# Mutational analysis of a nanobody against an Actinomycetes VOC family protein

A leucine on a loop of the target, a VOC family protein from Actinomycetes, sits at the centre of the site studied here, next to a tyrosine. The binder is a 118-residue nanobody (VHH). All structures and binding outcomes are computed, not measured.

Target sequence: MGPLADAEVVAFVPSSDLTRSGKFFAEVLGLTIVEATLYAVVARGAGTTVRITLVNELAPQPFTVLGWVVPDIGRAVADLTEHGVVFLRYPGMPQDVAGVWASPSGDKVAWFADPDGNVLSLTEFAGQLVTGAC

Starting nanobody: EVQLVESGGGLVQPGGSLRLSCAASDYTSSTLGIGWYRQAPGKGREFVAAIYRNGSTLYADSVKGRFTISRDNSKNTVYLQMNSLRAEDTAVYYCAAALEGSQGPDYWGQGTQVTVSS

Predicted starting complex, target first:
């Protein structure tokens, strides 16, 4: 058994404004704020802990720093757009009008940014089935 | 070095108000924020509120709507207005500073006692 095989992952996201970031993760993304301190805000969703850490200066990177697997990316994109999220578009990438890219394998991905410009993503894996059983 | 001096603590009845002050000396461009923590008997220090360089504020859920943090830059002083006080607000209140490059508060005041009791 590997030393971290049963350990929960904590995601760390830098922020230049904890109040603004906390509002985004709670009010736009729907996570629950479980702790606030002078240096960090901690948000929790579906078994994942996100620590939003205060930094002096932030130079966001072009790659995705945090993402969610969702069962229906079309619905997730629509919901986030209603909350004011503008999905990112990349030159030359065949994204639909909502910003969703379908890979050759059928996985679907959409990208957006938090208020500091950190790149976030949604992924719907092609192996997910919608049966209509409800 | 940042030096922090708290004042304004005391005894107050439930539902009452107090205003805490934190006078900060050597407040510099490296100071990212000033905040308040509190410690009740038998408990660890708990975050209460912060005000940051850009003027934004952050509050613990337990005090939202009752406490207000503010700053007077001409006096280098941070205030904590505490309204609708409850017995569970009884604690020693500490002023703390967040400095550039730190992983937690670098400087603490000596603390001021707030007691909410009939």
């Amino acid at each position: 058994m590997g030393p971290l095989a049963d350990a929960e992952v904590v995601a760390f996201v830098p922020s230049s404004d904890l109040t603004r970031s906390g509002k985004f993760f709670a009010e736009v993304l729907g996570l629950t704020i479980v702790e606030a301190t002078l240096y960090a805000v901690v948000a929790r969703g579906a078994g994942t802990t996100v620590r939003i850490t205060l930094v002096n200066e932030l130079a966001p990177q072009p790659f995705t720093v945090l993402g969610w697997v969702v069962p229906d990316i079309g619905r997730a994109v629509a919901d986030l757009t209603e909350h004011g999220v503008v999905f990112l578009r990349y030159p030359g990438m065949p994204q639909d009008v909502a910003g969703v890219w379908a890979s050759p394998s059928g996985d679907k991905v959409a990208w957006f940014a938090d208020p500091d410009g950190n790149v976030l993503s949604l992924t719907e894996f092609a192996g997910q089935l919608v049966t209509g059983a409800c | 070095e940042v030096q922090l001096v708290e004042s304004g603590g005391g005894l107050v009845q439930p539902g009452g108000s107090l205003r805490l002050s934190c006078a900060a000396s050597d407040y510099t461009s490296s100071t990212l924020g000033i905040g308040w923590y509190r410690q009740a008997p038998g408990k660890g220090r708990e975050f209460v509120a912060a005000i940051y360089r850009n003027g934004s504020t952050l509050y613990a859920d337990s005090v939202k709507g009752r406490f207000t943090i503010s700053r007077d830059n001409s006096k280098n002083t941070v205030y904590l207005q505490m309204n609708s006080l409850r017995a569970e607000d009884t604690a020693v209140y500490y002023c703390a500073a967040a400095l550039e490059g730190s992983q937690g508060p670098d400087y603490w005041g000596q603390g001021t006692q707030v007691t909410v009791s009939s």

Numbering is sequential along each chain and follows no antibody scheme. In the starting model, binder Tyr37 and Tyr52 lie against target Leu38 and hydrogen-bond to its backbone, while Phe47 and Ala98 add further packing. The binder's CDR3 loop gathers around target Tyr39, CDR2 reaches Asp17 through Thr19, and CDR1 meets Leu54 and Asn56.

Every mutation is in the binder. Each mutant is built from and compared with the reference, the best design so far, which is initially the starting nanobody.

## 1. G35Q+T57M

Gly35 in CDR1 grazes target Leu38, and Thr57 in CDR2 hydrogen-bonds through its backbone to target Thr19. Once G35Q+T57M is made, the predicted interaction is severely undermined, and the pair is discarded. The mutant has no reliable bound structure. Glutamine may crowd Leu38, but its effect cannot be separated from that of the methionine.

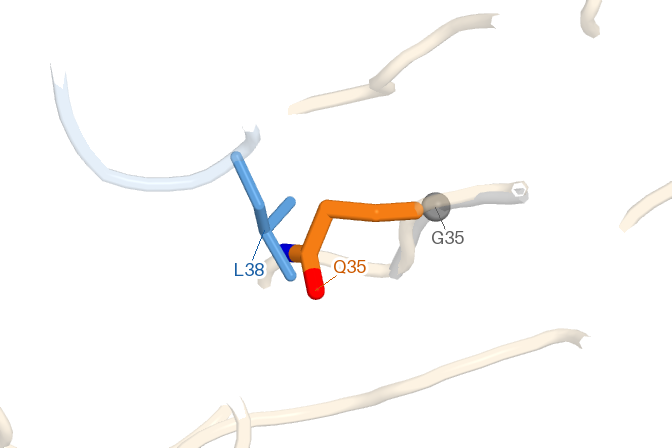
G35Q near target Leu38, with the mutant overlaid on the reference pose, the old residue in gray, the new in orange and the target in blue. Only one of the repeated predictions is pictured each time, with dashes for its possible hydrogen bonds; the text counts only contacts that most of the models share.

## 2. G33T

Gly33 in CDR1 makes only marginal contact with target Leu38. Against the target, the G33T mutant is predicted to perform worse than the reference and is dropped. Thr33 rests against Leu38, and binder Tyr52 gains contact with target Leu18 and a hydrogen bond to the Thr37 backbone, but binder Leu58 leaves target Val41. The added bulk may shift the neighbouring CDR2 into a poorer fit.

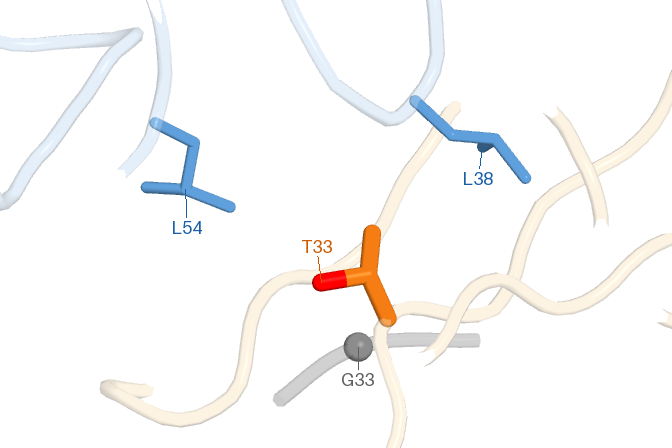
G33T with target Leu38 and Leu54.

## 3. Q103R

Gln103 in CDR3 lightly brushes target Tyr39. The computed outcome of Q103R is a gain in binding, and this mutant becomes the reference. Arg103 makes only glancing contact with target Tyr39 and Arg51, so the contacts do not explain the gain.

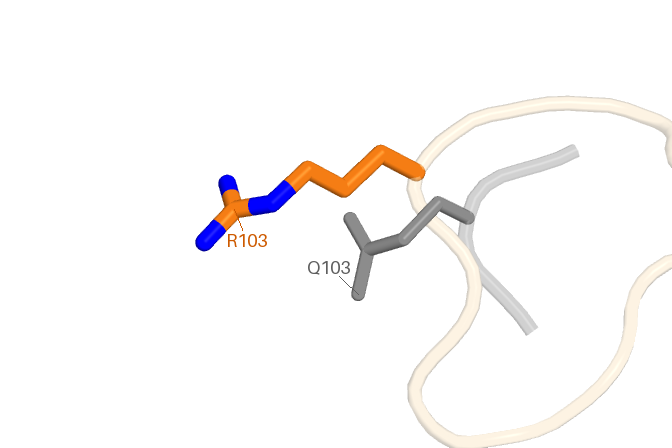
Q103R, with no target residue near enough to be drawn.

## 4. G35D

Binder Gly35, at the edge of target Leu38, is replaced by aspartate. In the prediction, G35D seems to hurt binding badly, and glycine stays. No dependable pose emerges. A carboxylate beside a leucine would probably lack both room and a polar partner.

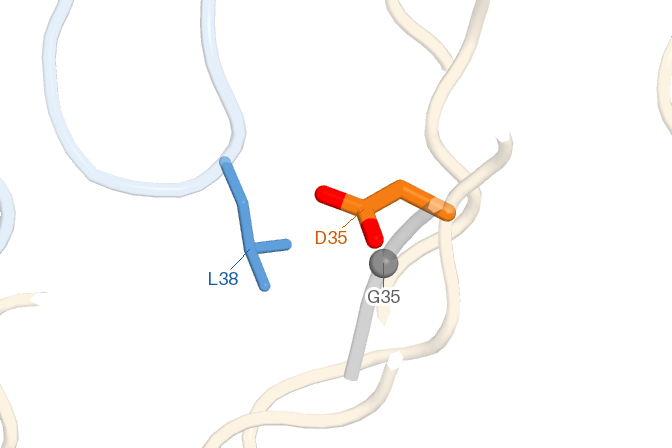
G35D with target Leu38.

## 5. A96I+A98V

In the reference's CDR3, Ala96 skims target Leu38 and Ala98 packs against it. The modelled interaction between the target and the A96I+A98V mutant suffers greatly, so neither mutation is kept. Both new side chains press on Leu38, and Val98 also meets target Tyr39. Rigid, β-branched residues may distort the base of CDR3 despite the added contact, although either mutation could be responsible.

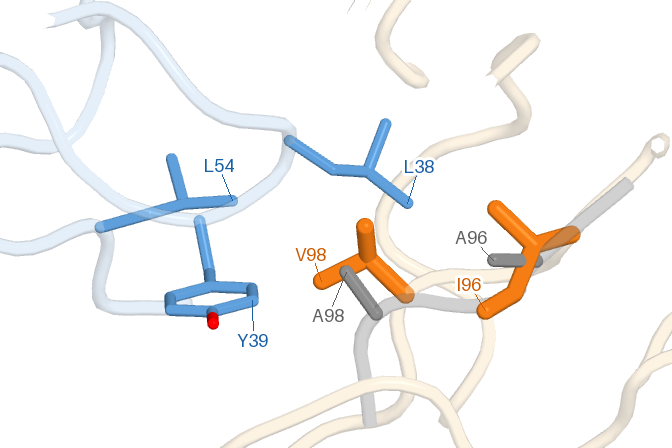
A96I+A98V with target Leu38, Tyr39 and Leu54.

## 6. G35V

Valine replaces binder Gly35, which just reaches target Leu38. With G35V in place, the predicted interaction is sharply weakened, and the reference stands. Again no reliable pose is found. Mutants with polar, acidic and hydrophobic residues here all fare badly, which suggests that the problem is space rather than polarity.

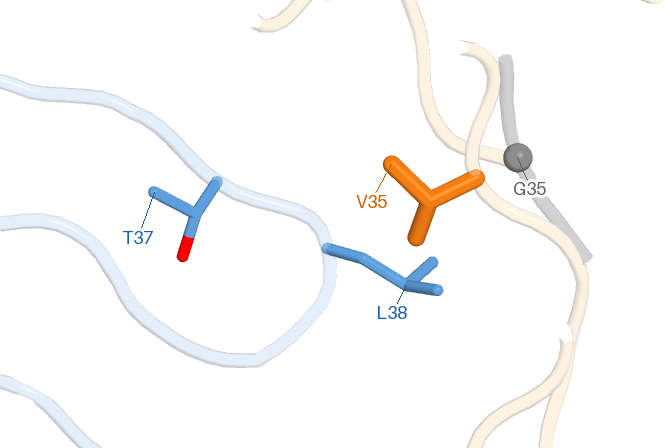
G35V overlaid on the reference pose, with target Thr37 and Leu38.

## 7. S102K+G104S

Ser102 and Gly104 in CDR3 both sit at the fringe of target Tyr39. The S102K+G104S mutant is predicted to perform better against the target than the reference, and replaces it. Lys102 now lies against Tyr39, while Ser104 remains peripheral. The lysine's long methylene chain plausibly suits the aromatic ring, but the gain belongs to the pair.

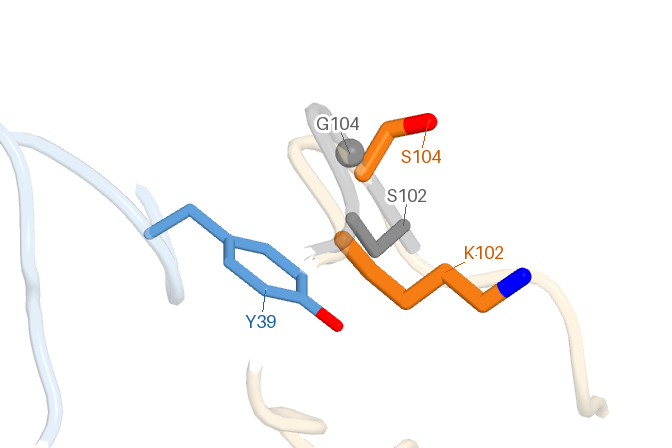
S102K+G104S with target Tyr39.

## 8. A50G

Ala50 in CDR2 has slight contact with target Leu38. The predicted outcome of A50G is no real change in binding, and the reference keeps alanine. Gly50 is similarly marginal to Leu38, so the methyl group probably contributes little.

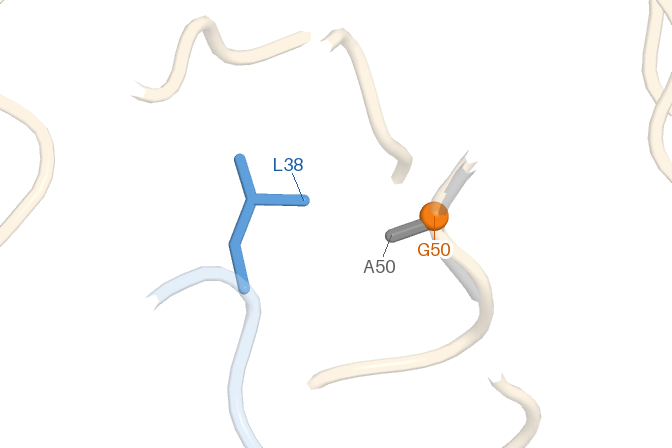
A50G with target Leu38.

## 9. Y52D

Tyr52 in CDR2 covers target Leu38 and Leu54 and hydrogen-bonds to the Leu38 backbone. Y52D appears to be very damaging to computed binding and is rejected. Asp52 loses these contacts and sits near the like-charged target Asp17, whose hydrogen bond with binder Asn54 also disappears. Lost interactions and charge repulsion probably outweigh new contacts made by binder Leu32, Ala50 and Ser104.

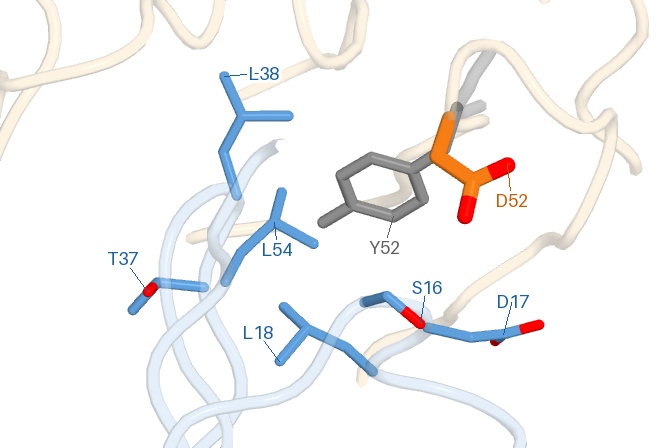
Y52D with target residues including Asp17, Leu38 and Leu54.

## 10. K102V+S104G

Binder Lys102 rests on target Tyr39, which Ser104 only brushes. The predicted interaction between the target and the K102V+S104G mutant suffers, and the reference is unchanged. Val102 has no persistent target contact, and the restored Gly104 stays peripheral. This is consistent with useful packing by the lysine, though the two positions again change together.

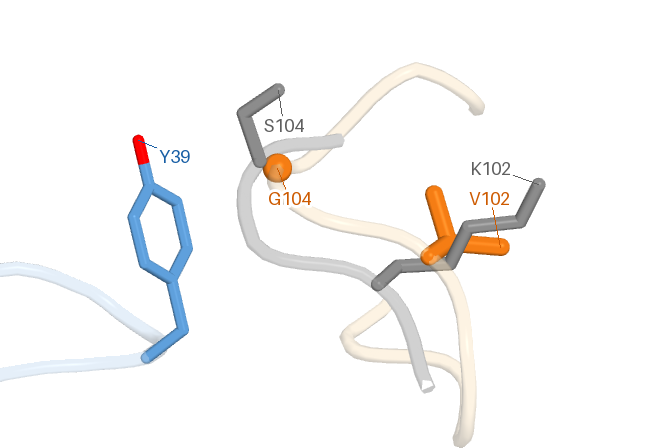
K102V+S104G with target Tyr39.

## 11. A96E

Ala96, at the base of CDR3, is in faint contact with target Leu38. Once A96E is made, the modelled interaction remains about as it is in the reference, and the mutation is not carried forward. Glu96 also scarcely meets Leu38. Its flexible side chain can presumably turn away, whereas the earlier Ile96 packs directly against the leucine.

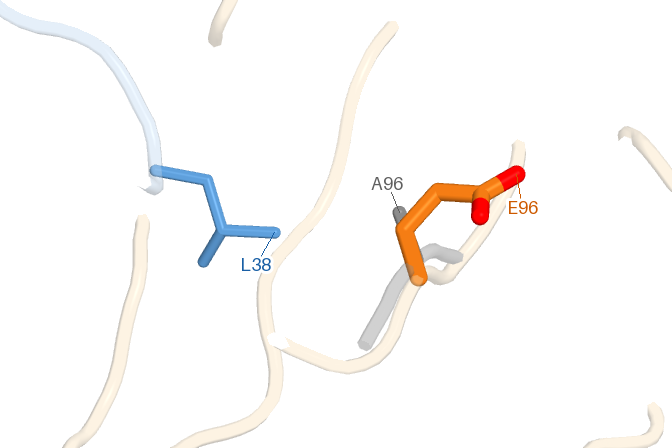
A96E with target Leu38.

## 12. S56T+S104D

Ser56 in CDR2 grazes target Asp17 and Thr19, and Ser104 in CDR3 grazes target Tyr39. Against the target, the S56T+S104D mutant is predicted to outperform the reference, and it takes that role. Thr56 packs against Asp17, while Asp104 stays at the margin of Tyr39.

Elsewhere, binder Asn54 moves its hydrogen bond from target Asp17 to the Ser16 backbone, and binder Leu58 trades target Ala36 for Thr19. Binder Glu100 loses its hydrogen bond to target Asn56, and binder Arg103 approaches the like-charged target Arg51. Threonine's extra methyl group may seat CDR2 more snugly, but neither mutation is tested alone.

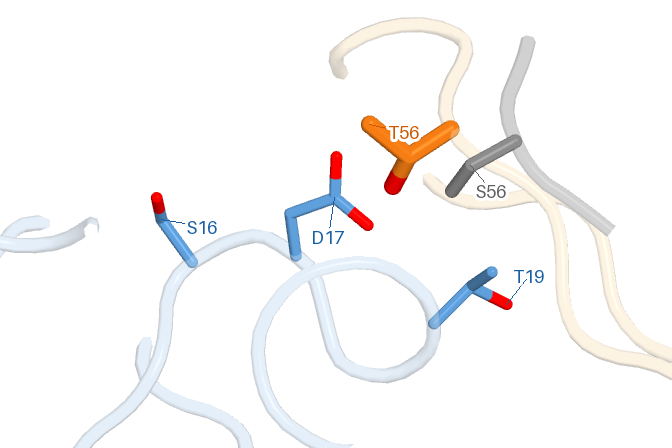
S56T with target Ser16, Asp17 and Thr19.

## 13. Y52F

Y52F removes only the hydroxyl of binder Tyr52, which bonds to the target Leu38 backbone while the ring covers Leu38 and Leu54. The computed outcome is a large loss of binding, and tyrosine is retained. Phe52 keeps both leucine contacts and adds target Leu18, but cannot form the hydrogen bond. That bond therefore appears to supply something that ring packing cannot replace.

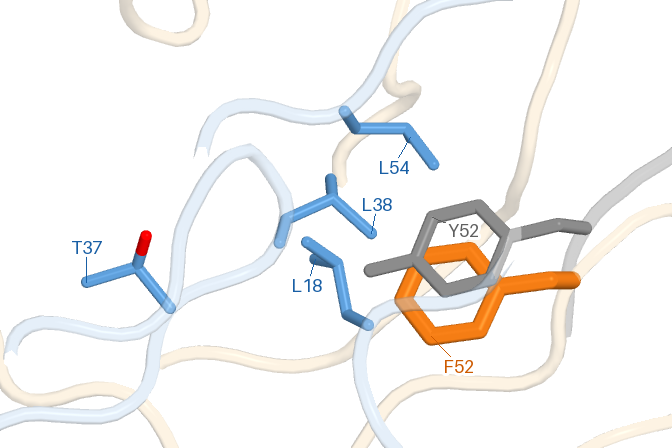
Y52F with target Leu18, Thr37, Leu38 and Leu54.

## 14. L32T+A98M

Leu32 in CDR1 lies against target Leu54 and Asn56, and Ala98 in CDR3 against target Leu38 and Tyr39. L32T+A98M seems to hurt predicted binding severely and is set aside. The mutant cannot be placed reliably on the target. Threonine may give up hydrophobic contact, methionine may overfill a tight space, or both.

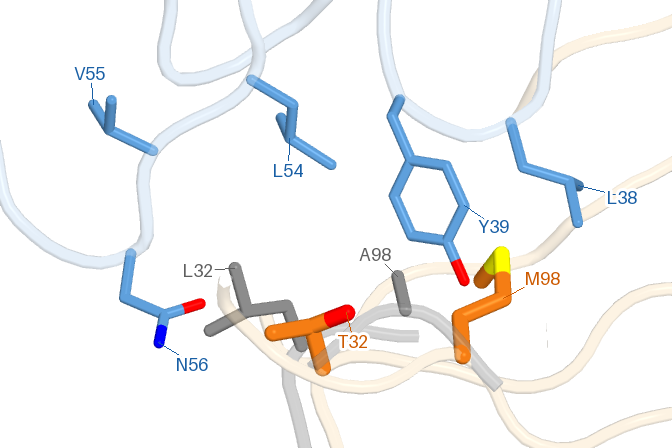
L32T+A98M with target Leu38, Tyr39, Leu54, Val55 and Asn56.

## 15. L58N

Leu58 in CDR2 sits on a patch formed by target Leu18, Thr19 and Val41. The modelled interaction between the target and the L58N mutant suffers, so leucine stays. Asn58 keeps the Leu18 contact and hydrogen-bonds to the target Thr37 backbone, but loses Thr19 and Val41. The new bond apparently does not repay the lost packing on this largely nonpolar surface.

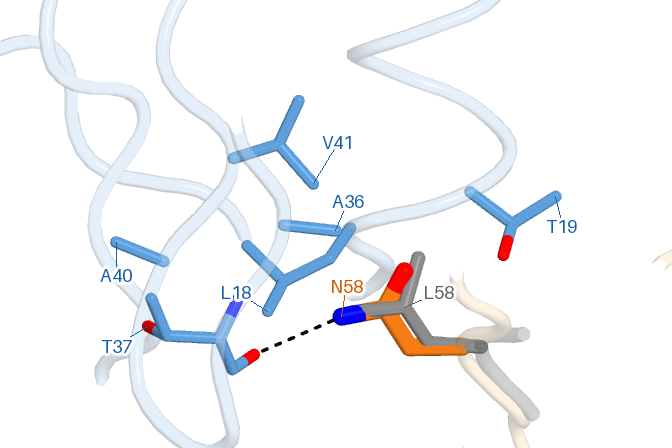
L58N with target residues including Leu18, Thr19, Thr37 and Val41.

## Final design and target preferences

The best design is mutant 12, which carries S56T+S102K+Q103R+G104D relative to the start. It is predicted to bind far better than the starting nanobody, and its interface is modelled with confidence.

Final nanobody: EVQLVESGGGLVQPGGSLRLSCAASDYTSSTLGIGWYRQAPGKGREFVAAIYRNGTTLYADSVKGRFTISRDNSKNTVYLQMNSLRAEDTAVYYCAAALEGKRDPDYWGQGTQVTVSS

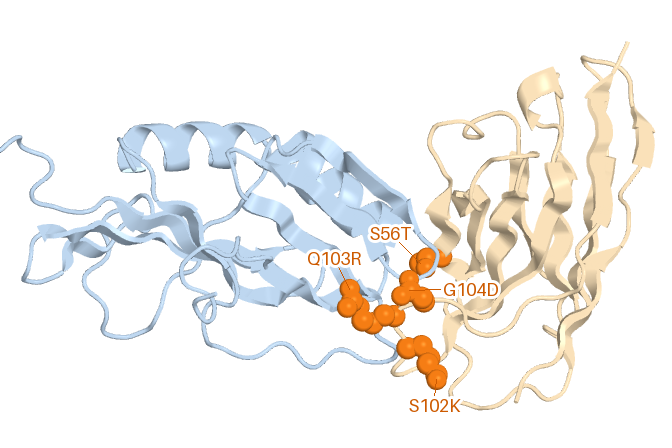
The final complex, with the target in pale blue, the binder in pale orange and side chains that differ from the start as orange spheres.

The predictions favor a binder that surrounds target Leu38 without crowding it. Aromatic residues at binder positions 37, 47 and 52 supply the packing, and Tyr37 and Tyr52 bond to the leucine's backbone. Position 52 appears to need the hydroxyl as well as the ring. Nearby, glycine is preferred at 33 and 35, while position 50 accepts alanine or glycine and position 96 alanine or glutamate. Leucine at 58 suits target Leu18 and Val41. Binder Leu32 and Ala98 also seem worth keeping, though that evidence comes only from paired mutations.

The predicted gains arise at the rim, in mutants that place Thr56 against target Asp17 and Lys102 along target Tyr39, each alongside a change at 104, and from Arg103, whose role is unexplained. The backbone of binder Ala97 and Leu99 and the ring of Pro105 also hold Tyr39. The predictions disfavor added side chains at 33 and 35, aspartate at 52 near target Asp17, and asparagine in place of the leucine at 58. Extra contact with target Leu38 is not in itself a sign of a better fit.